Nanobody mutations against a Clostridium ATP-cone domain

A phenylalanine on a helix near the target's C-terminus sat at the heart of this site, with several nanobody side chains gathered around it. The target was an ATP-cone domain-containing protein from Clostridium, and the sequence used may represent just one domain. All structures and binding effects here were model predictions, and experiments might show something different.

Target sequence: MNVIKKDGSIQNLNIEKIQTSIINASNDINFSLNSSDIKDISNEIITVLNKIRKDNTSTYELVGITIKSLIKLGFRDIAKSYFSHNLI

Starting nanobody (VHH) sequence: QVQLQESGGGLVQPGGSLRLSCAASGRTFSGDPMSWFRQAPGKEREFVAVAIDSEGTTFYADSVQGRFTVSRDDAKNTVYLQMNSLKPEDTAVYYCAIIQMDSGEPGRIYWGQGTQVTVSA

Co-folded model of the target and the binder:
């Protein structure tokens, strides 16, 4: 799975980078995610991504998928923090 | 071609109200996140509000919570920002942004050109 970055460059999907961004968003609101939560969120993101894309996604689409996955799993405050810092 | 056009900005006294509109054309954005950002002189562009979906899911920056209301009219392809109890600190250029998440191609972000809001002390 390739990711079209904000500058138009292409990189391989790295779920660890997405996990790091989610952890940072959680820490910004003084909430600690455990490893089980991180795994569940990551699995939901990948599940959604694989339903809609075969070869290519984008950073912006991943932001949208990530906030919707966070909301679905009950991490609404983290979703807000994530959207605030990862769209621009 | 996709275009986002903001309107409704202007000069207002502290405590006043404005309603911003952002009309999208060239594509329908059903269920896509529709958001507002702002940039004050000498500052980074910052998040204001987002209507995540058509189901009423919304988020607000802490600085505007309780004063601003984001809403959307998917039939008009438009997102709104009702701004009440305006303060001088709300002075900025307000931008709408829409993340296209449809299944046809990898999602993109679209930005409007911005509308100036000035709250004079």

Residues are numbered sequentially along each chain, not by an antibody scheme. At the start, the target's Phe83 was met by the binder's Ser35, Phe37, Phe47, Val50 and Ile99. The binder's CDR2 lay against the target's helices around Ile71 and Lys80, while CDR3 stretched from the target's Leu87 and Tyr60 to the strand carrying Ser58. Each round mutated the best design so far, called the working design, and was compared with it.

Round 1. F59Y was predicted to bind far worse. In CDR2, the binder's Phe59 had packed against the target's Ile71, Arg76, Ala79 and Lys80, but with tyrosine no reliable pose emerged. The only addition was a hydroxyl, which suggested that this largely greasy recess lacked either room or a hydrogen-bonding partner for it. Phe59 stayed.

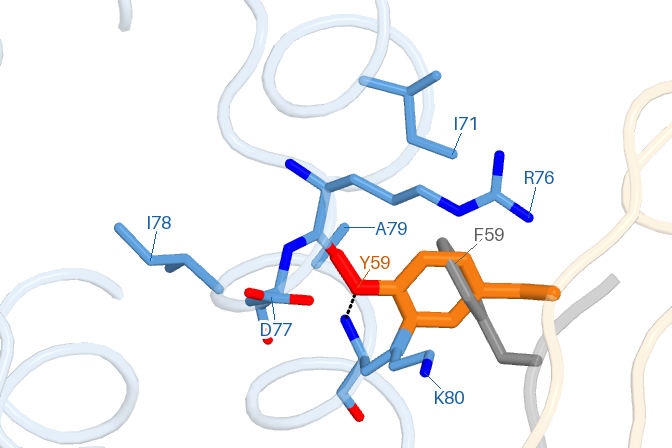
F59Y, with the old side chain in gray, the new one in orange, and target residues including Ile71, Arg76, Ala79 and Lys80 in blue. Here and below, any dashes link polar atoms that lie close in one sampled model; the discussion ignores those that don't recur across predictions.

Round 2. With I109T, predicted affinity decreased sharply. The binder's Ile109, in CDR3, had rested on the target's Tyr60 and Leu87, and the threonine variant could not be placed with confidence. Threonine is also branched but is smaller and polar, so it probably covered this hydrophobic patch poorly. The mutation was dropped.

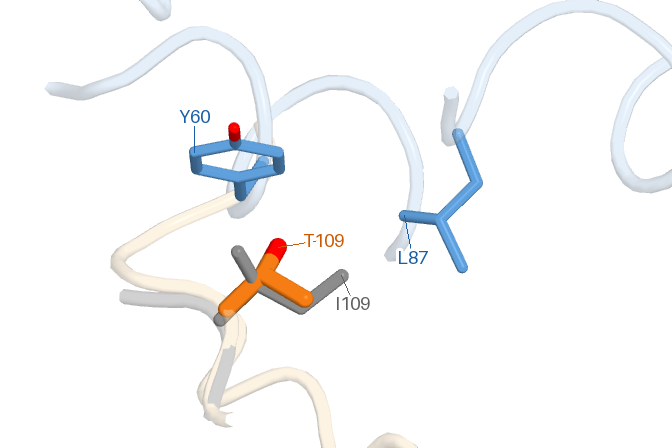
I109T laid onto the earlier design's pose, beside the target's Tyr60 and Leu87.

Round 3. I99T ranked far worse. At the base of CDR3, the binder's Ile99 had touched the target's Tyr60, Phe83 and Leu87, whereas threonine left the binding mode uncertain. A hydroxyl among these rings and methyl groups would likely give up water with little in return. Isoleucine was retained.

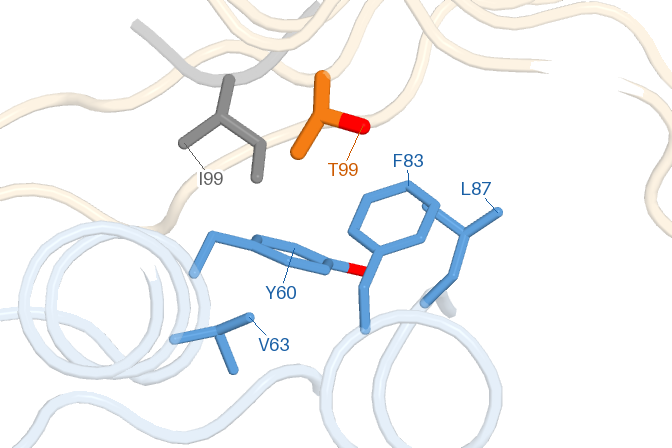
I99T among the target's Tyr60, Val63, Phe83 and Leu87.

Round 4. S35H was expected to be a much weaker binder. The small Ser35 at the end of the binder's CDR1 had fitted against the target's Phe83, and histidine yielded no trustworthy complex. Its ring may have needed space that Phe83 already occupied. The working design remained the starting one.

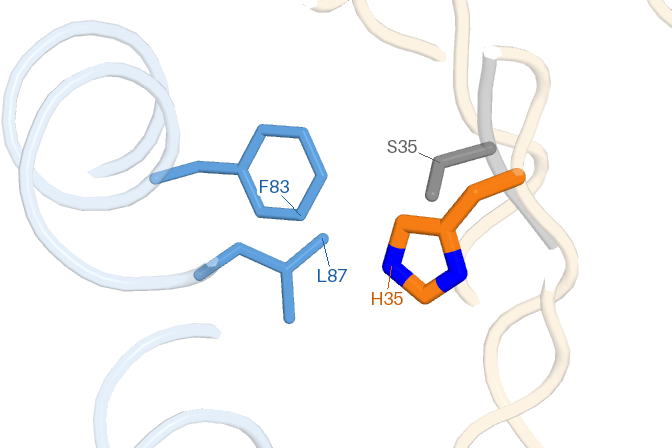
S35H next to the target's Phe83 and Leu87.

Round 5. G104S left predicted affinity about the same. The binder's Gly104, in CDR3, had no consistent target contact, and serine only grazed the target's Arg53. Elsewhere, the binder's Ile52 lost its packing on the target's Lys68. This loop position seemed peripheral enough to accept a small side chain without benefit, and the mutation was not kept.

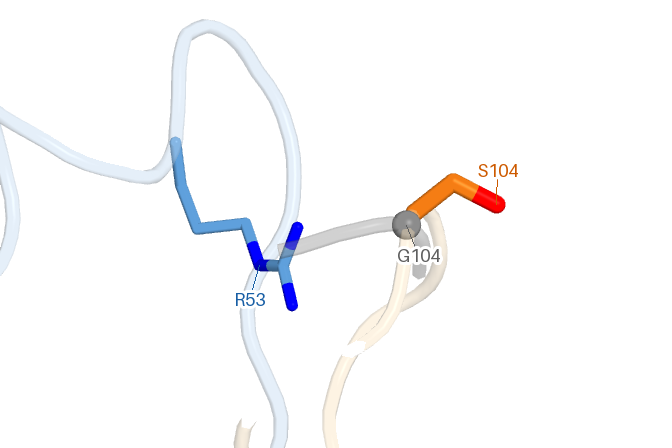
G104S near the target's Arg53.

Round 6. G107V was predicted to be very harmful. The binder's Gly107 had made a backbone hydrogen bond from CDR3 to Ser58 on a target strand, and the valine variant had no dependable pose. Glycine allows a close approach and unusual backbone angles, either of which a branched side chain could have prevented. Glycine was retained.

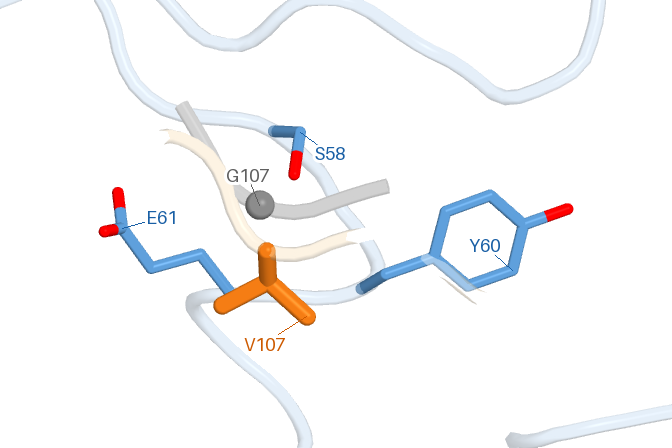
G107V beside the target's Ser58, Tyr60 and Glu61.

Round 7. G107Y/I109M ranked far worse. The binder's Gly107 had bonded to the target's Ser58 and its Ile109 had packed on the target's Tyr60 and Leu87, but neither replacement could be positioned reliably. Bulk at 107 was a plausible cause, given round 6, although methionine was never tested alone and its share was unknown. Both mutations were discarded.

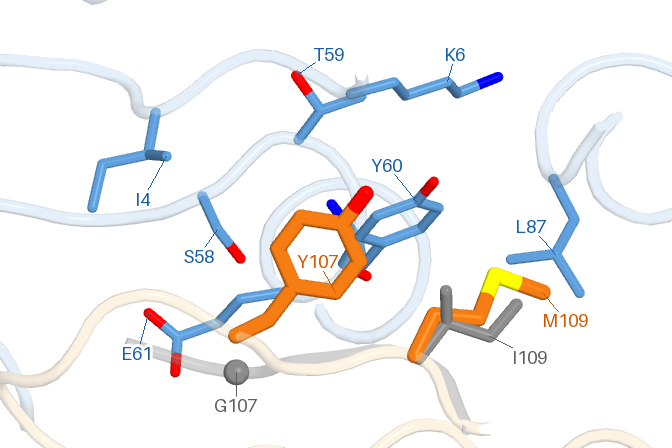
G107Y/I109M laid onto the earlier design's pose, with target residues including Ser58, Tyr60, Glu61 and Leu87.

Round 8. With T28N/G104R, predicted affinity increased. The binder's position 28, in CDR1, made no lasting target contact as either threonine or asparagine. In CDR3, Arg104 formed a backbone hydrogen bond to the target's Arg53, which glycine had not. That bond may have helped secure the loop, but neither mutation was isolated, so neither could be credited. The pair entered the working design.

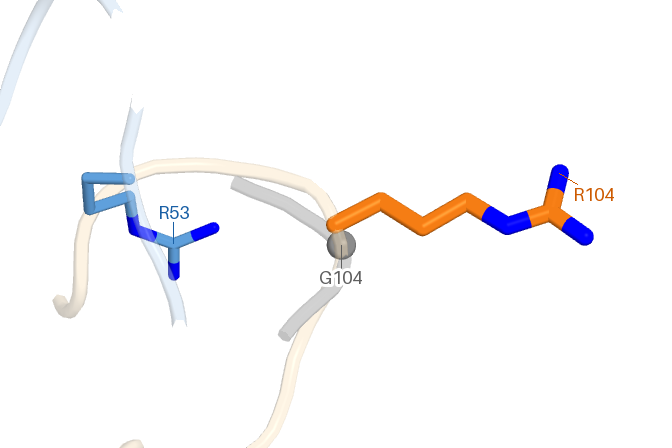
G104R beside the target's Arg53.

Round 9. I52F was predicted to bind worse. The binder's Ile52, in CDR2, had packed on the target's Ile67, Lys68 and Ile71. Phenylalanine kept the first two, left Ile71 and reached Gly64 and Phe83, and the pose shifted. The binder's Phe59 gained the target's Ile67 and Phe83, and its Met101 gained the target's Tyr60. However, the binder's Ser35 and Phe37 came away from Phe83, and its Gly31 lost a backbone hydrogen bond to the target's Lys68. The larger ring apparently won new packing by unseating existing contacts, and Ile52 stayed.

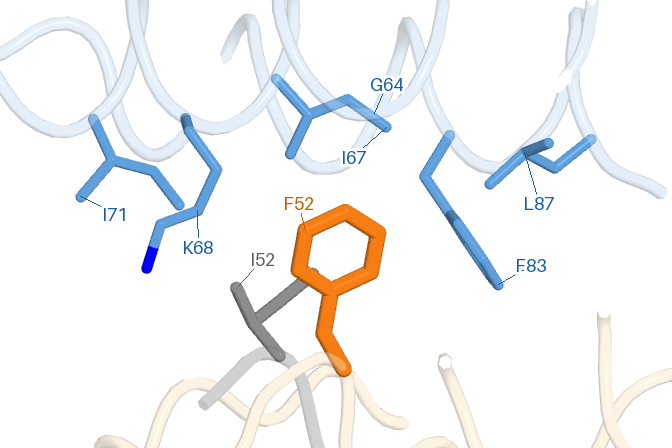
I52F among the target's Gly64, Ile67, Lys68, Ile71, Phe83 and Leu87.

Round 10. R108N was predicted to be harmless, though no improvement. Both arginine and asparagine at this CDR3 position merely brushed the target's Ser58 and Tyr60. The long, positively charged side chain therefore seemed to contribute little, despite lying between two residues that did engage the target. The working design kept Arg108.

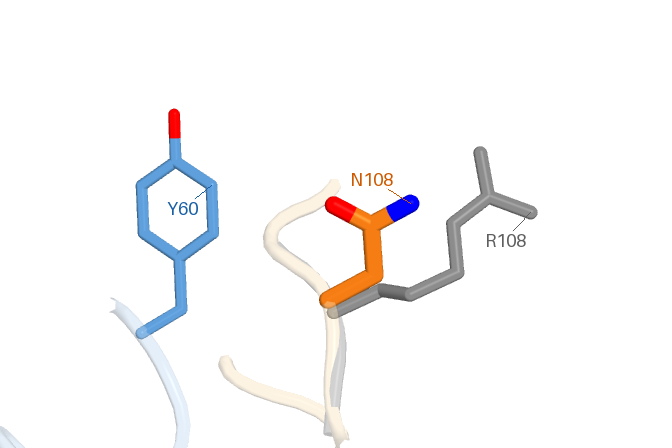
R108N near the target's Tyr60.

Round 11. S103P ranked much worse. In the working design, the binder's Ser103 in CDR3 made a backbone hydrogen bond to the target's Arg53. Proline kept such a bond and the binder's Asp102 added another, while its Ile52 and Met101 lost packing on the target's Lys68 and Ile65, respectively. These changes hardly explained so large a drop, though proline may have constrained the loop unfavorably. Serine stayed.

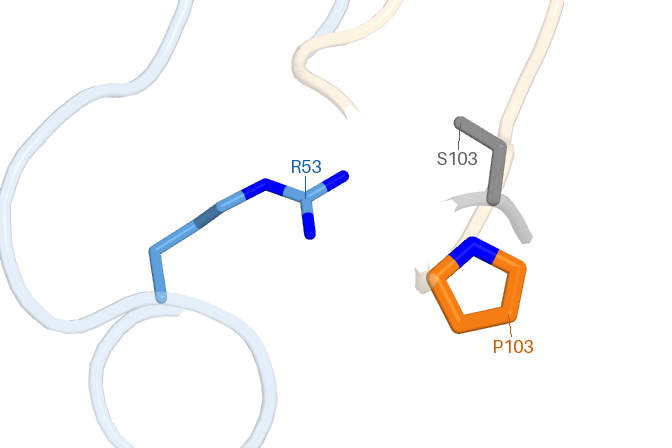
S103P beside the target's Arg53.

Round 12. S103V was also expected to be a far weaker binder. Valine preserved the backbone hydrogen bond to the target's Arg53, so the contacts offered no explanation. Both valine and proline lack serine's hydroxyl and restrict the backbone more, which hinted that CDR3 needed a small, polar, adaptable residue here. The mutation was rejected.

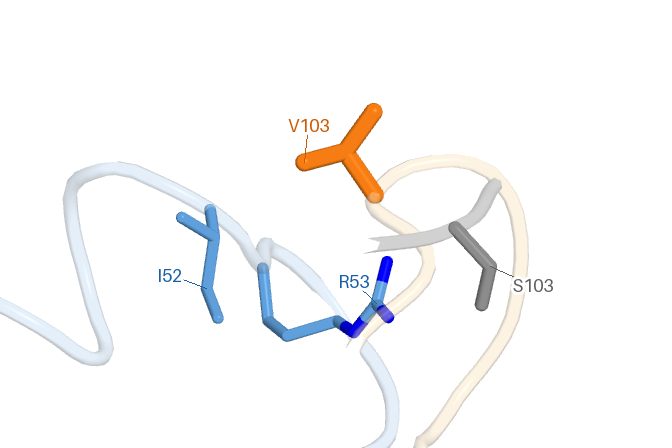
S103V with the target's Ile52 and Arg53.

Round 13. E105Q made essentially no difference to predicted affinity. Glutamine maintained the backbone hydrogen bond that the binder's Glu105, in CDR3, had made to the target's Arg53, and the neighboring Pro106 picked up packing on the target's Ser58. A negative charge thus seemed unnecessary, even this close to an arginine. Glu105 remained.

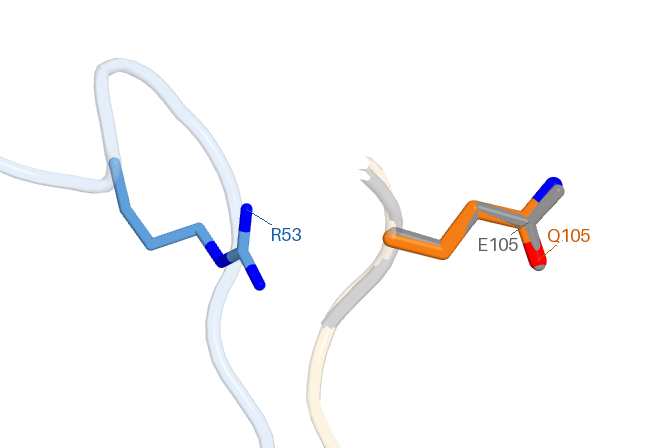
E105Q beside the target's Arg53.

Round 14. S35K was predicted to be severely harmful. The binder's Ser35 had packed on the target's Phe83, and with lysine the complex had no convincing arrangement. Lysine would bring both length and charge to a hydrophobic spot. Taken with the histidine result, this pointed to limited room beside Phe83, and serine was kept.

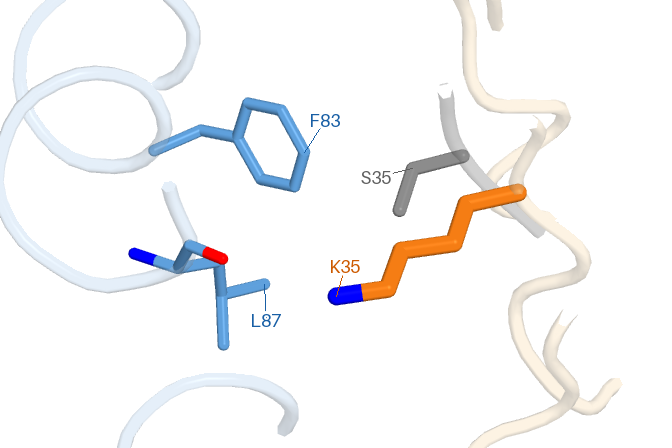
S35K next to the target's Phe83 and Leu87.

Round 15. I99L was predicted to bind better. The binder's Ile99 by then packed on the target's Tyr60 and Leu87, and leucine did the same. The binder's Pro106 traded the target's Ile4 for Ser58, while its Ile52 lost the target's Ile67 and Lys68. The contacts did not clearly account for the gain. Leucine keeps the hydrophobic bulk that threonine lacked but branches farther from the backbone, perhaps giving an easier fit. It joined the working design.

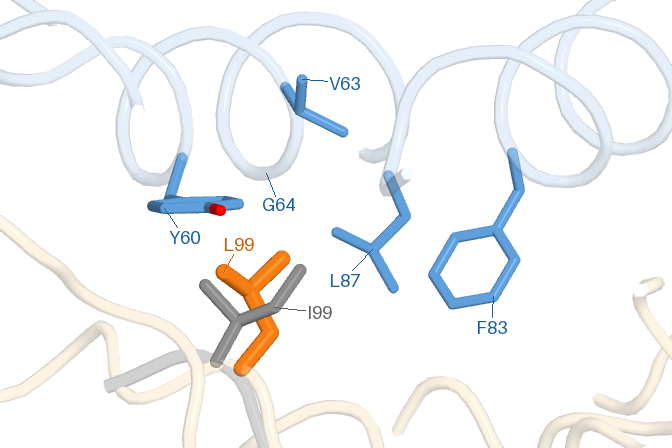
I99L among the target's Tyr60, Val63, Gly64, Phe83 and Leu87.

Round 16. V50G ranked better. The binder's Val50, in CDR2, had packed on the target's Phe83, whereas glycine made no steady contact. The binder's Ile52 now met Phe83 while its Phe37 no longer did, and its Met101 gained the target's Glu61. Removing the side chain may have let the Phe83 ring settle more comfortably toward Ile52. The mutation was carried forward.

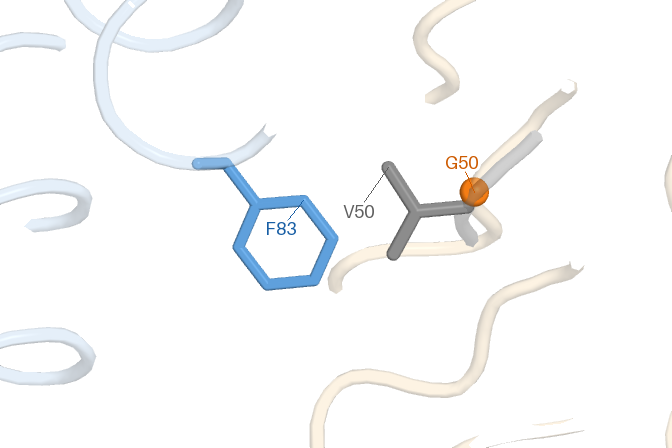
V50G beside the target's Phe83.

Round 17. R104D was predicted to be roughly neutral. By this stage the binder's Arg104 only skimmed the target's Arg53, and aspartate formed a backbone hydrogen bond to it. Since reversing the charge and regaining that bond changed so little, neither appeared decisive at this CDR3 position. Arg104 stayed.

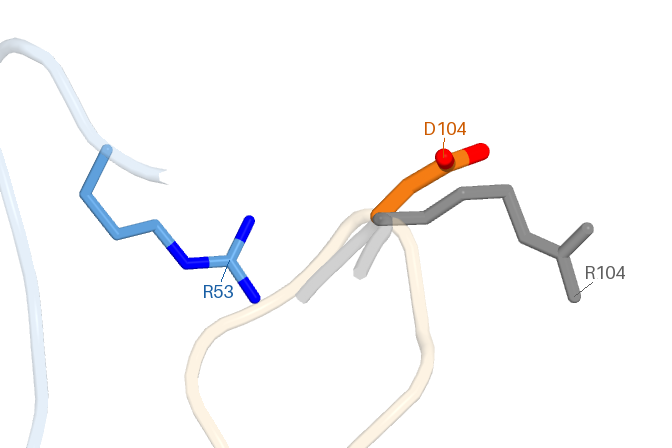
R104D near the target's Arg53.

The best design overall came from round 16 and carried T28N/V50G/I99L/G104R. It ranked far better than the starting nanobody, and its interface was predicted with confidence.

Final sequence: QVQLQESGGGLVQPGGSLRLSCAASGRNFSGDPMSWFRQAPGKEREFVAGAIDSEGTTFYADSVQGRFTVSRDDAKNTVYLQMNSLKPEDTAVYYCAILQMDSREPGRIYWGQGTQVTVSA

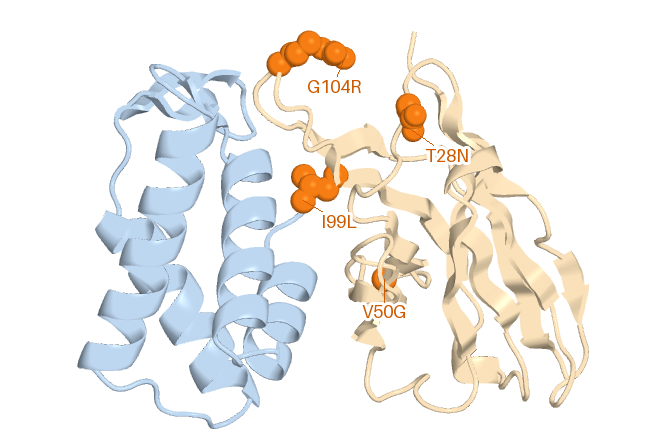
The final complex, with the target in pale blue, the binder in pale orange and the side chains that differ from the start as orange spheres.

The predictions favored a close-fitting, mostly hydrophobic cradle for the target's Phe83, formed by the binder's Pro33, Ser35, Phe47, Ile52 and Phe59. Here they preferred a small residue at binder position 35, glycine over valine at 50 and isoleucine over phenylalanine at 52. Phe59, which also lay against the target's Ile71, Arg76, Ala79 and Lys80, did best without a hydroxyl. The target's Tyr60 and Leu87 called for aliphatic partners, with Leu99 and Ile109 the best of those tried. Binder framework residues Phe37, Arg45 and Trp111 covered the target's Ile88.

Polar contacts edged this core in the final model. The binder's Asp62 formed a salt bridge to the target's Lys80, and its Thr58 and Tyr60 made backbone hydrogen bonds to the target's Arg76 and Lys80, respectively, though none was tested by mutation. In CDR3, the predictions favored glycine at 107, bonded to the target's Ser58 and Glu61, and serine at 103, bonded to its Arg53, while charge at 104, 105 and 108 mattered little. They argued against bulk at binder positions 35 and 107, polar threonine at 99 and 109, and proline or valine at 103.